Tuning a minibinder against a bacterial glycosyltransferase

The target is a glycosyltransferase from Gammaproteobacteria, possibly just one domain of it: RDLFAPSIGVAESRNKGIKKCKGKYIAFIDSDDLWEPNKLELQYIHLNAGMDIVCSNYVTFSENPMRIKNKRIAPQYIRYNDMLKSNFIGNLTGIYNSDKLGKIYQKKIGHEDYVMWLELIKRAKCCYCVQEYLAKYRESNKSLSGNKLRAIVWQWSIYRKELNMGLISTIYYFSSYIYNGILKRNN

The starting design is a 65-residue minibinder: MKIKAKNLSPELKESLERLFKLASEQNNGKPPFIRPIVIKDGDKFHIVIGIDPDAKNGIEVEELD

This is the structural model for those sequences.
């Protein structure tokens, strides 16, 4: 194992996989994250029943995956407007029908997966969320204050630049985004 | 550099195997094709998984640099 291999970044790495990927459905997981053994099986039931995007609830941890840090809960049915208020689709939980929706790549803009899932759900109209915690996301131990400021700037930029959203709508969704971010941290 | 299939976490392997079994049962014993593509990014790996219920047998792992 080569510990000094060059990093090409998360978006570019995933895009290589997406481009090469074959099959109807596409799913994602990073090496430091975990899936419950029954995750794919439970989500496949809904894909097979006709949902074009299926995700799940998930939990976070730091060093010990048996010590849950936060719970991430989404509505059973997630729509585009819901996603504008909070990133309800964890990248490690989402599975989408690329035959119907097309392949959507991740941009190198700081919230790479969020923008991809926004476009996907805009096309699909709806994402079904299995109401079980089917994955575990490993959180960084880095300071939250610097990361929060970058997240806030990136979210505003997504509304204004990526989505070309009007100012009044931007203020509305941005306020909801901040409120929902507080709820995620307190859970 | 190649990444061996045994380097996937046990939980990921089991999740793939359970999907394989379920989808095979729902398709009269015809298994889906499941293809994890492993991409190395420094000391970390990103895995993109393709699933094709109407395709070839088996679970395959493809490694990309």
């Amino acid at each position: 194992r080569d510990l000094f291999a060059p990093s090409i970044g998360v978006a570019e790495s995933r895009n290589k996989g997406i481009k090469k990927c074959k099959g109807k459905y596409i799913a994602f997981i990073d090496s430091d994250d975990l899936w419950e053994p029954n995750k794919l099986e439970l989500q496949y039931i809904h894909l097979n029943a006709g949902m074009d995007i299926v995700c799940s609830n998930y939990v976070t941890f730091s060093e010990n995956p048996m010590r849950i840090k936060n719970k991430r809960i989404a509505p059973q049915y997630i729509r585009y407007n819901d996603m504008l208020k909070s990133n309800f689709i964890g990248n490690l939980t989402g599975i989408y029908n690329s035959d119907k929706l097309g392949k959507i790549y991740q941009k190198k803009i700081g919230h790479e997966d969020y923008v991809m899932w926004l476009e996907l759900i805009k096309r699909a109209k709806c994402c079904y969320c299995v109401q079980e915690y089917l994955a575990k996301y490993r959180e960084s131990n880095k300071s939250l204050s610097g990361n929060k400021l970058r997240a806030i700037v990136w979210q505003w930029s997504i509304y204004r630049k990526e989505l070309n959203m009007g100012l009044i709508s931007t203020i509305y969704y941005f306020s909801s985004y901040i409120y929902n971010g507080i709820l995620k941290r307190n859970n | 550099m190649k990444i061996k299939a045994k380097n996937l976490s046990p939980e990921l392997k089991e999740s793939l195997e359970r999907l394989f079994k379920l989808a095979s049962e729902q398709n009269n014993g015809k298994p889906p094709f499941i293809r994890p593509i492993v991409i190395k990014d420094g000391d970390k790996f990103h895995i993109v998984i393709g699933i094709d219920p109407d395709a070839k047998n088996g679970i395959e792992v493809e490694e990309l640099d």

Every structure and outcome here is a computed prediction, not a laboratory measurement.

The first round makes two substitutions in the binder's helix, E11M and S15D. Glu11 only grazes the target's Trp35 and Pro37, while Ser15 rests against target Pro37 and Leu40 and hydrogen bonds to their backbone. The predicted effect is to reduce binding. Met11 just brushes target Leu34, Asp15 loses the serine's contacts, and the binder's Glu14 and Arg18 lose packing too. A carboxylate may fit poorly where a small hydroxyl meets backbone, though the pair cannot be separated. The starting design stays.

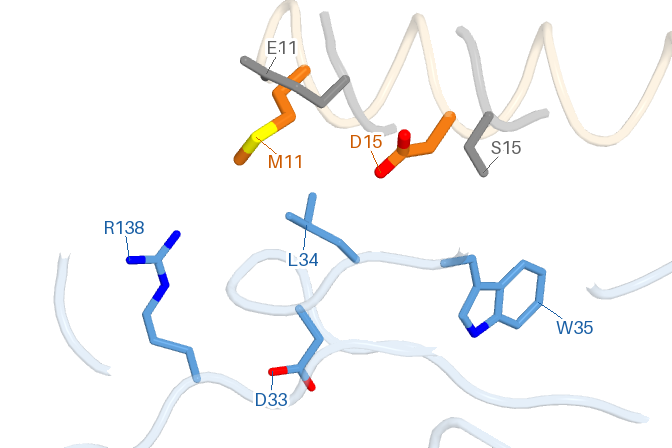
S15D and E11M near target Asp33, Leu34, Trp35 and Arg138, with the old binder laid onto the new pose, old side chains gray, new ones orange and target residues blue. Throughout, dashed lines are the polar contacts of just the one model drawn; the discussion ignores those that don't recur across predictions.

Next come E14L and D43W. Glu14 lies against the target's Pro37, and Asp43, in a loop, skims target Arg1 and Leu3. With both changes, the binder is predicted to hold the target about as firmly. Leu14 still meets Pro37, suggesting that this contact needs no charge, and Trp43 finds no lasting partner. Neither is kept.

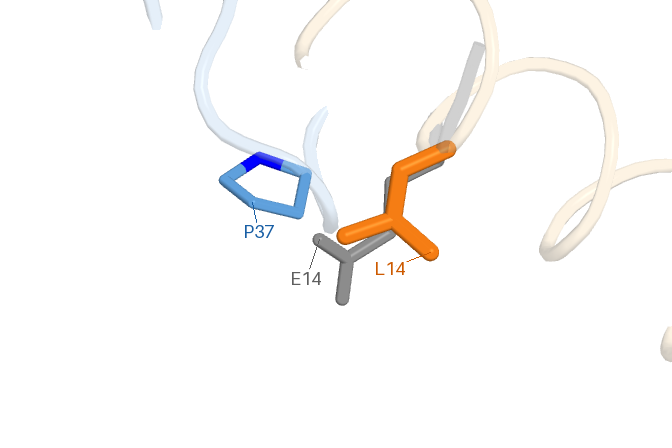
E14L beside target Pro37.

R18V and F45N change the helix and the second strand. Arg18 touches target Asn38 and forms a salt bridge with Glu41, while Phe45 lies against target Ser31 and bonds to it through its backbone. Here, predicted binding gets worse. Val18 hardly reaches Glu41, and Asn45 keeps the backbone bonds but not the packing. The lost salt bridge is a plausible cause, although either substitution could contribute, and both are dropped.

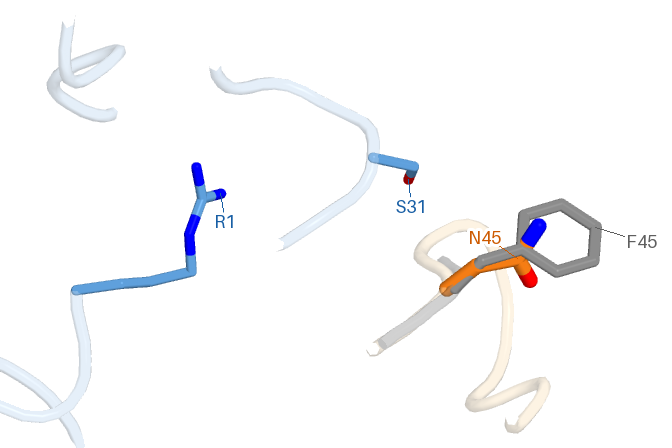
F45N with target Arg1 and Ser31.

L12F enlarges a helix residue that sits against the target's Trp35. The variant is modelled as about as good a binder as the best design so far. Phe12 adds contact with target Ile29, but the binder's Ser15 loses its hydrogen bond to target Pro37. Gains and losses may cancel, and leucine stays.

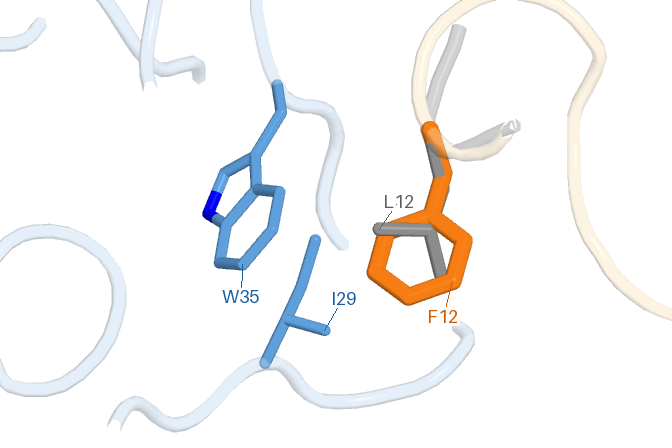
L12F with target Ile29 and Trp35.

E11D and D65E each exchange one acidic residue for the other. Glu11 has only glancing contact with target Trp35 and Pro37, as does the terminal Asp65 with target Lys16. The pair does essentially nothing to predicted binding. Asp11 remains peripheral, and Glu65 gains a backbone hydrogen bond to Lys16, perhaps worth little at the end of a chain. Neither is carried forward.

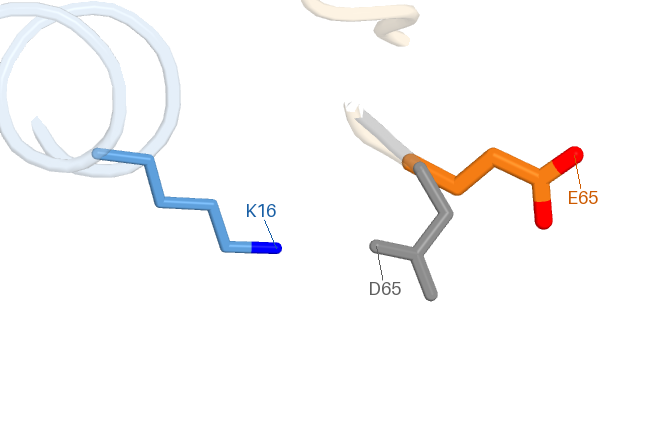
D65E beside target Lys16.

P53R replaces a loop proline nestled against the target's Lys24 and Tyr25. With arginine there, the binder is expected to hold on less firmly. The packing disappears and a positive charge now sits near Lys24, so repulsion and poorer fit probably both count. Proline stays.

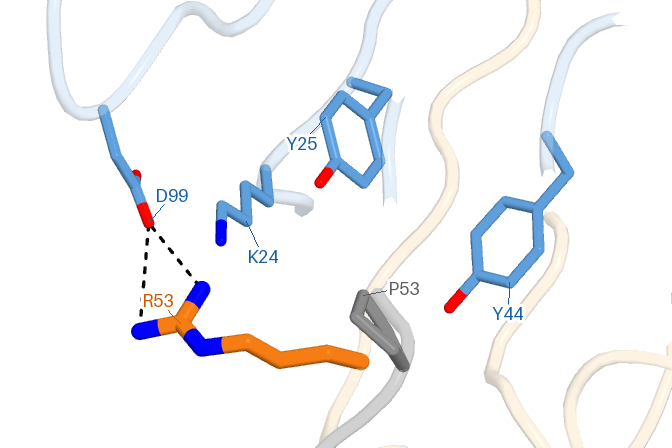
P53R among target Lys24, Tyr25, Tyr44 and Asp99.

The next round combines L22P and D65N. Leu22, in the helix, leans on target Glu41, and Asp65 grazes target Lys16. This time, modelled binding gets worse. Asn65 makes a backbone hydrogen bond to Lys16, but Pro22 merely skims target Pro37, and the binder's Leu12, Glu14 and Ser15 all lose contacts. Proline cannot donate the backbone hydrogen bond a helix needs, so it may be unsettling this stretch. Both are discarded.

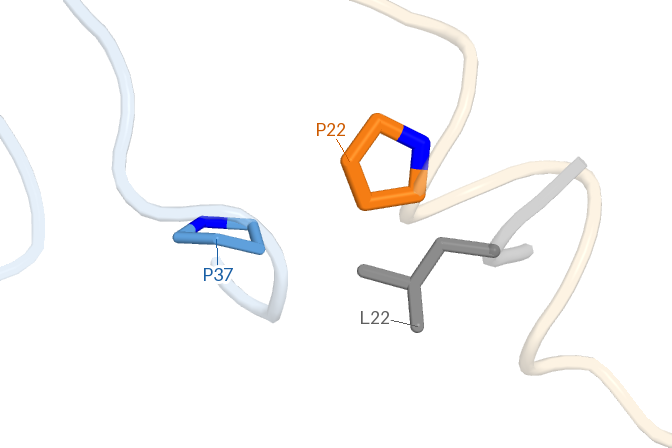
L22P near target Pro37, with the old binder laid onto the new pose.

F45Y adds a hydroxyl to the strand residue that lies against target Ser31. The variant is predicted to bind about as well as the best design so far. Tyr45 preserves the packing and backbone bonds, and its hydroxyl appears to add nothing useful, so it is not kept.

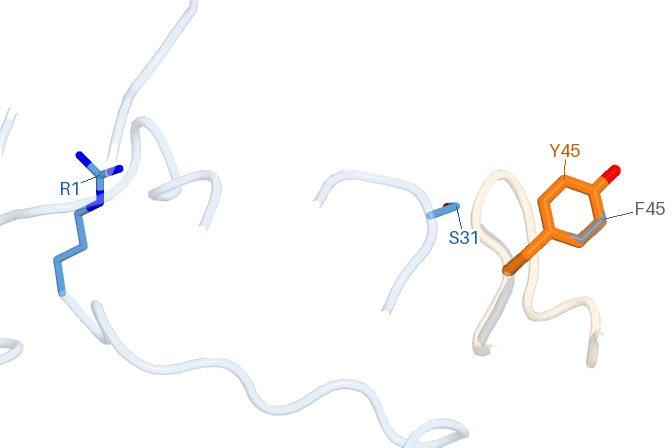
F45Y with target Arg1 and Ser31.

K40Y alters the first strand, where Lys40 lightly brushes the target's Arg1 and Ser13. The computed effect on binding is negligible. Tyr40 makes no consistent contact, which suggests a position at the margin of the interface. The starting design remains in place.

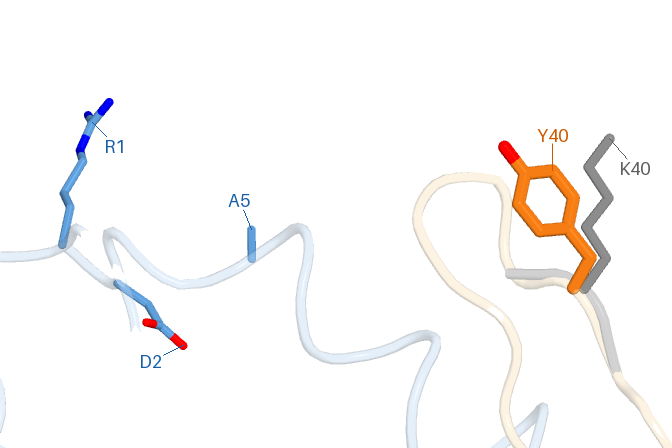
K40Y with target Arg1, Asp2 and Ala5.

A23K and I39M lengthen two side chains. Ala23, in the helix, touches target Tyr44, and Ile39, in the first strand, covers target Ser13 and Gly17. With these, the binder's predicted hold is weaker. Lys23 adds a hydrogen bond to Tyr44 and Met39 reaches target Lys16, but the binder's Arg18 and Ile51 lose packing and its Gln26 loses a hydrogen bond to target Asn48. Making room for longer side chains may disturb the fit elsewhere. Neither is kept.

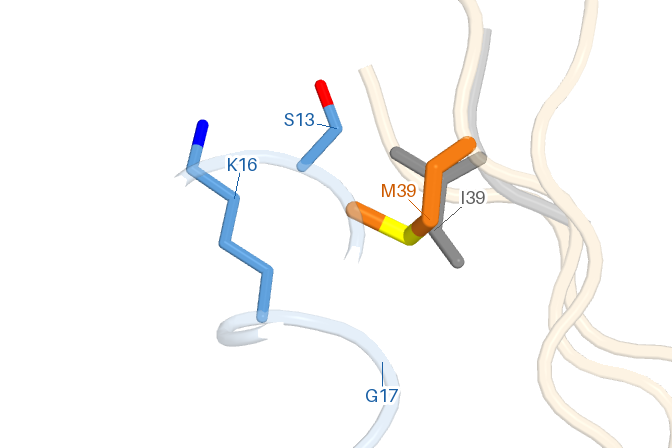
I39M against target Ser13, Lys16 and Gly17.

R35S and L64Y face a lysine-rich patch. Arg35, in the first strand, sits near the like charges of target Lys20 and Lys22, while Leu64, in the third, rests on target Lys16 and Lys20. For this pair, predicted binding gets better. Ser35 makes only light contact, Tyr64 lies against Lys20, and the binder's Phe33 settles onto Lys22. Relief of repulsion and a ring along a lysine's hydrocarbon stem could both help. The pair is carried forward as the best design so far.

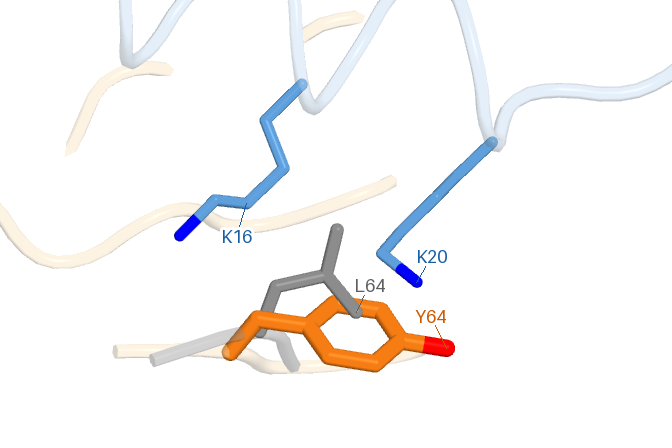
L64Y with target Lys16 and Lys20.

L22H and I51W follow. Leu22 touches target Glu41, while Ile51, in the second strand, pairs with the backbone of target Lys24 and Tyr25 and rests against the tyrosine. The variant is a worse predicted binder than the best design so far. Yet His22 adds target Tyr44, and Trp51 reaches target Tyr44, Leu47 and Ile95 and gains a backbone bond to Lys22. The contacts do not explain this result, and both substitutions are dropped.

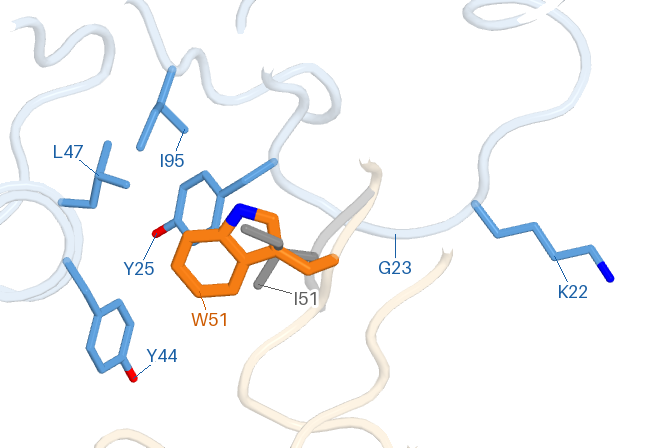
I51W among target Lys22, Gly23, Tyr25, Tyr44, Leu47 and Ile95.

F45R returns to the phenylalanine beside target Ser31. Its predicted effect is to improve binding. Arg45 keeps the backbone bonds without the packing, and elsewhere the binder's Ser35 gains a hydrogen bond to the backbone of target Lys22. A positive charge may suit the target's nearby Asp30, Asp32 and Asp33, though Arg45 shows no salt bridge. It joins the best design so far.

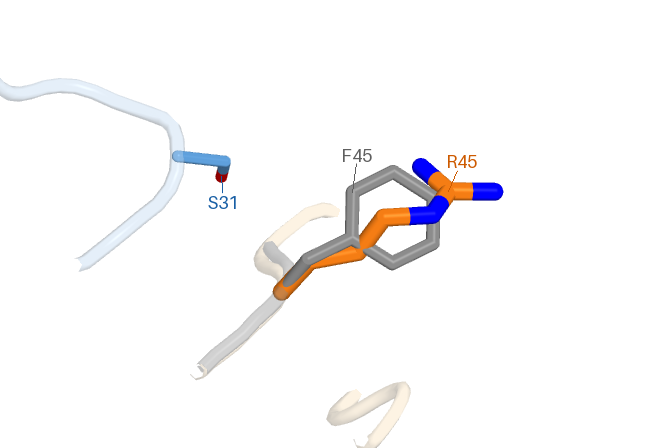
F45R beside target Ser31.

L22F puts a phenyl ring where leucine meets target Glu41. With it, the binder is predicted to hold the target more firmly. Phe22 retains that contact and extends to target Tyr44 and Ile45, probably burying more of that helix's nonpolar surface. Made alone, this substitution earns the credit and is kept.

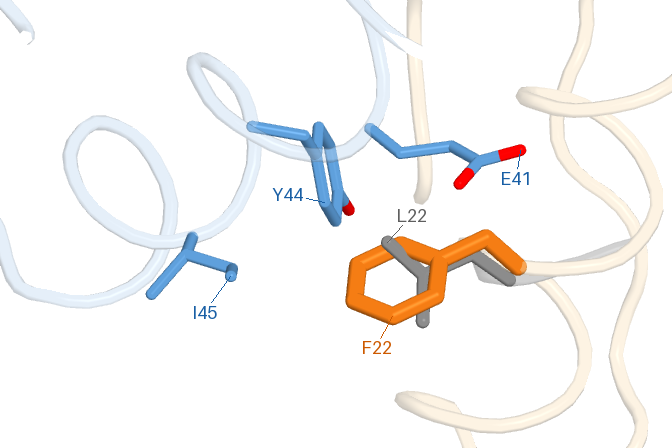
L22F against target Glu41, Tyr44 and Ile45.

F33V and Y64L remove two rings, Phe33 in the first strand lying on target Lys22 and Tyr64 on target Lys20. Now predicted binding gets far worse. Leu64 touches target Lys16 and Lys20, but Val33 has no stable contact, and the binder's Ser35 loses its hold on Lys22. The likely cost is poorer coverage of the lysine patch, though neither change is tested alone. Both rings stay.

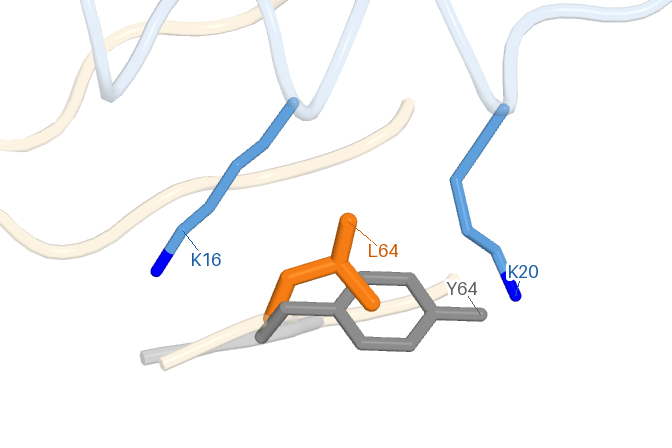
Y64L with target Lys16 and Lys20.

F22A is paired with Y64L, changing the ring that spans target Glu41, Tyr44 and Ile45 and the one on target Lys20. The variant is expected to bind less well than the best design so far. Ala22 scarcely reaches Glu41, Leu64 again meets target Lys16 and Lys20, and the binder's Ser35 and Glu62 lose polar contacts with target Lys22. Losses at either site could be responsible, and neither substitution is kept.

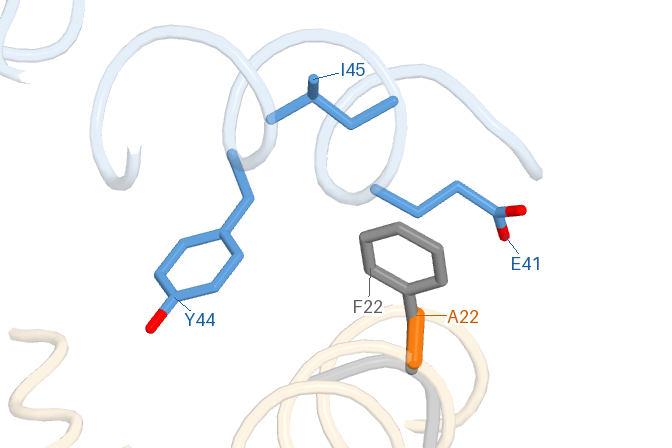
F22A with target Glu41, Tyr44 and Ile45.

The best design overall carries L22F, R35S, F45R and L64Y. It is predicted to bind far better than the start, with a confidently modelled interface.

Its sequence is: MKIKAKNLSPELKESLERLFKFASEQNNGKPPFISPIVIKDGDKRHIVIGIDPDAKNGIEVEEYD

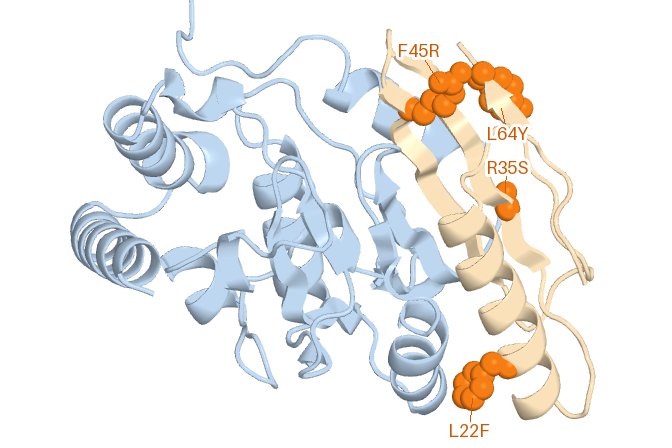
The whole final complex, with the target pale blue, the binder pale orange and side chains that differ from the start as orange spheres.

The predictions favor a binder whose second strand pairs with the target's backbone through positions 45, 47, 49 and 51, with hydrophobic Ile47, Val48, Ile49 and Ile51 supplying packing. Near the target's acidic stretch, they favor Arg45 over phenylalanine, next to the binder's Lys44 and His46, which engage target Asp32 and Asp30. Along the binder's helix, the preferred set is a small Ser15 and Ala23, a positive Arg18 facing target Glu41, and nonpolar Leu19 and Phe22 against target Tyr44. At the target's lysine patch, it is a small, neutral Ser35 together with aromatic Phe33 and Tyr64.

The models argue against positive charge facing the target's lysines, as with arginine in place of the binder's Pro53. Less certainly, since the changes come in pairs, they also disfavor proline at binder position 22 and trimming the side chains at 18, 22 or 33. Extra contact alone does not guarantee stronger predicted binding.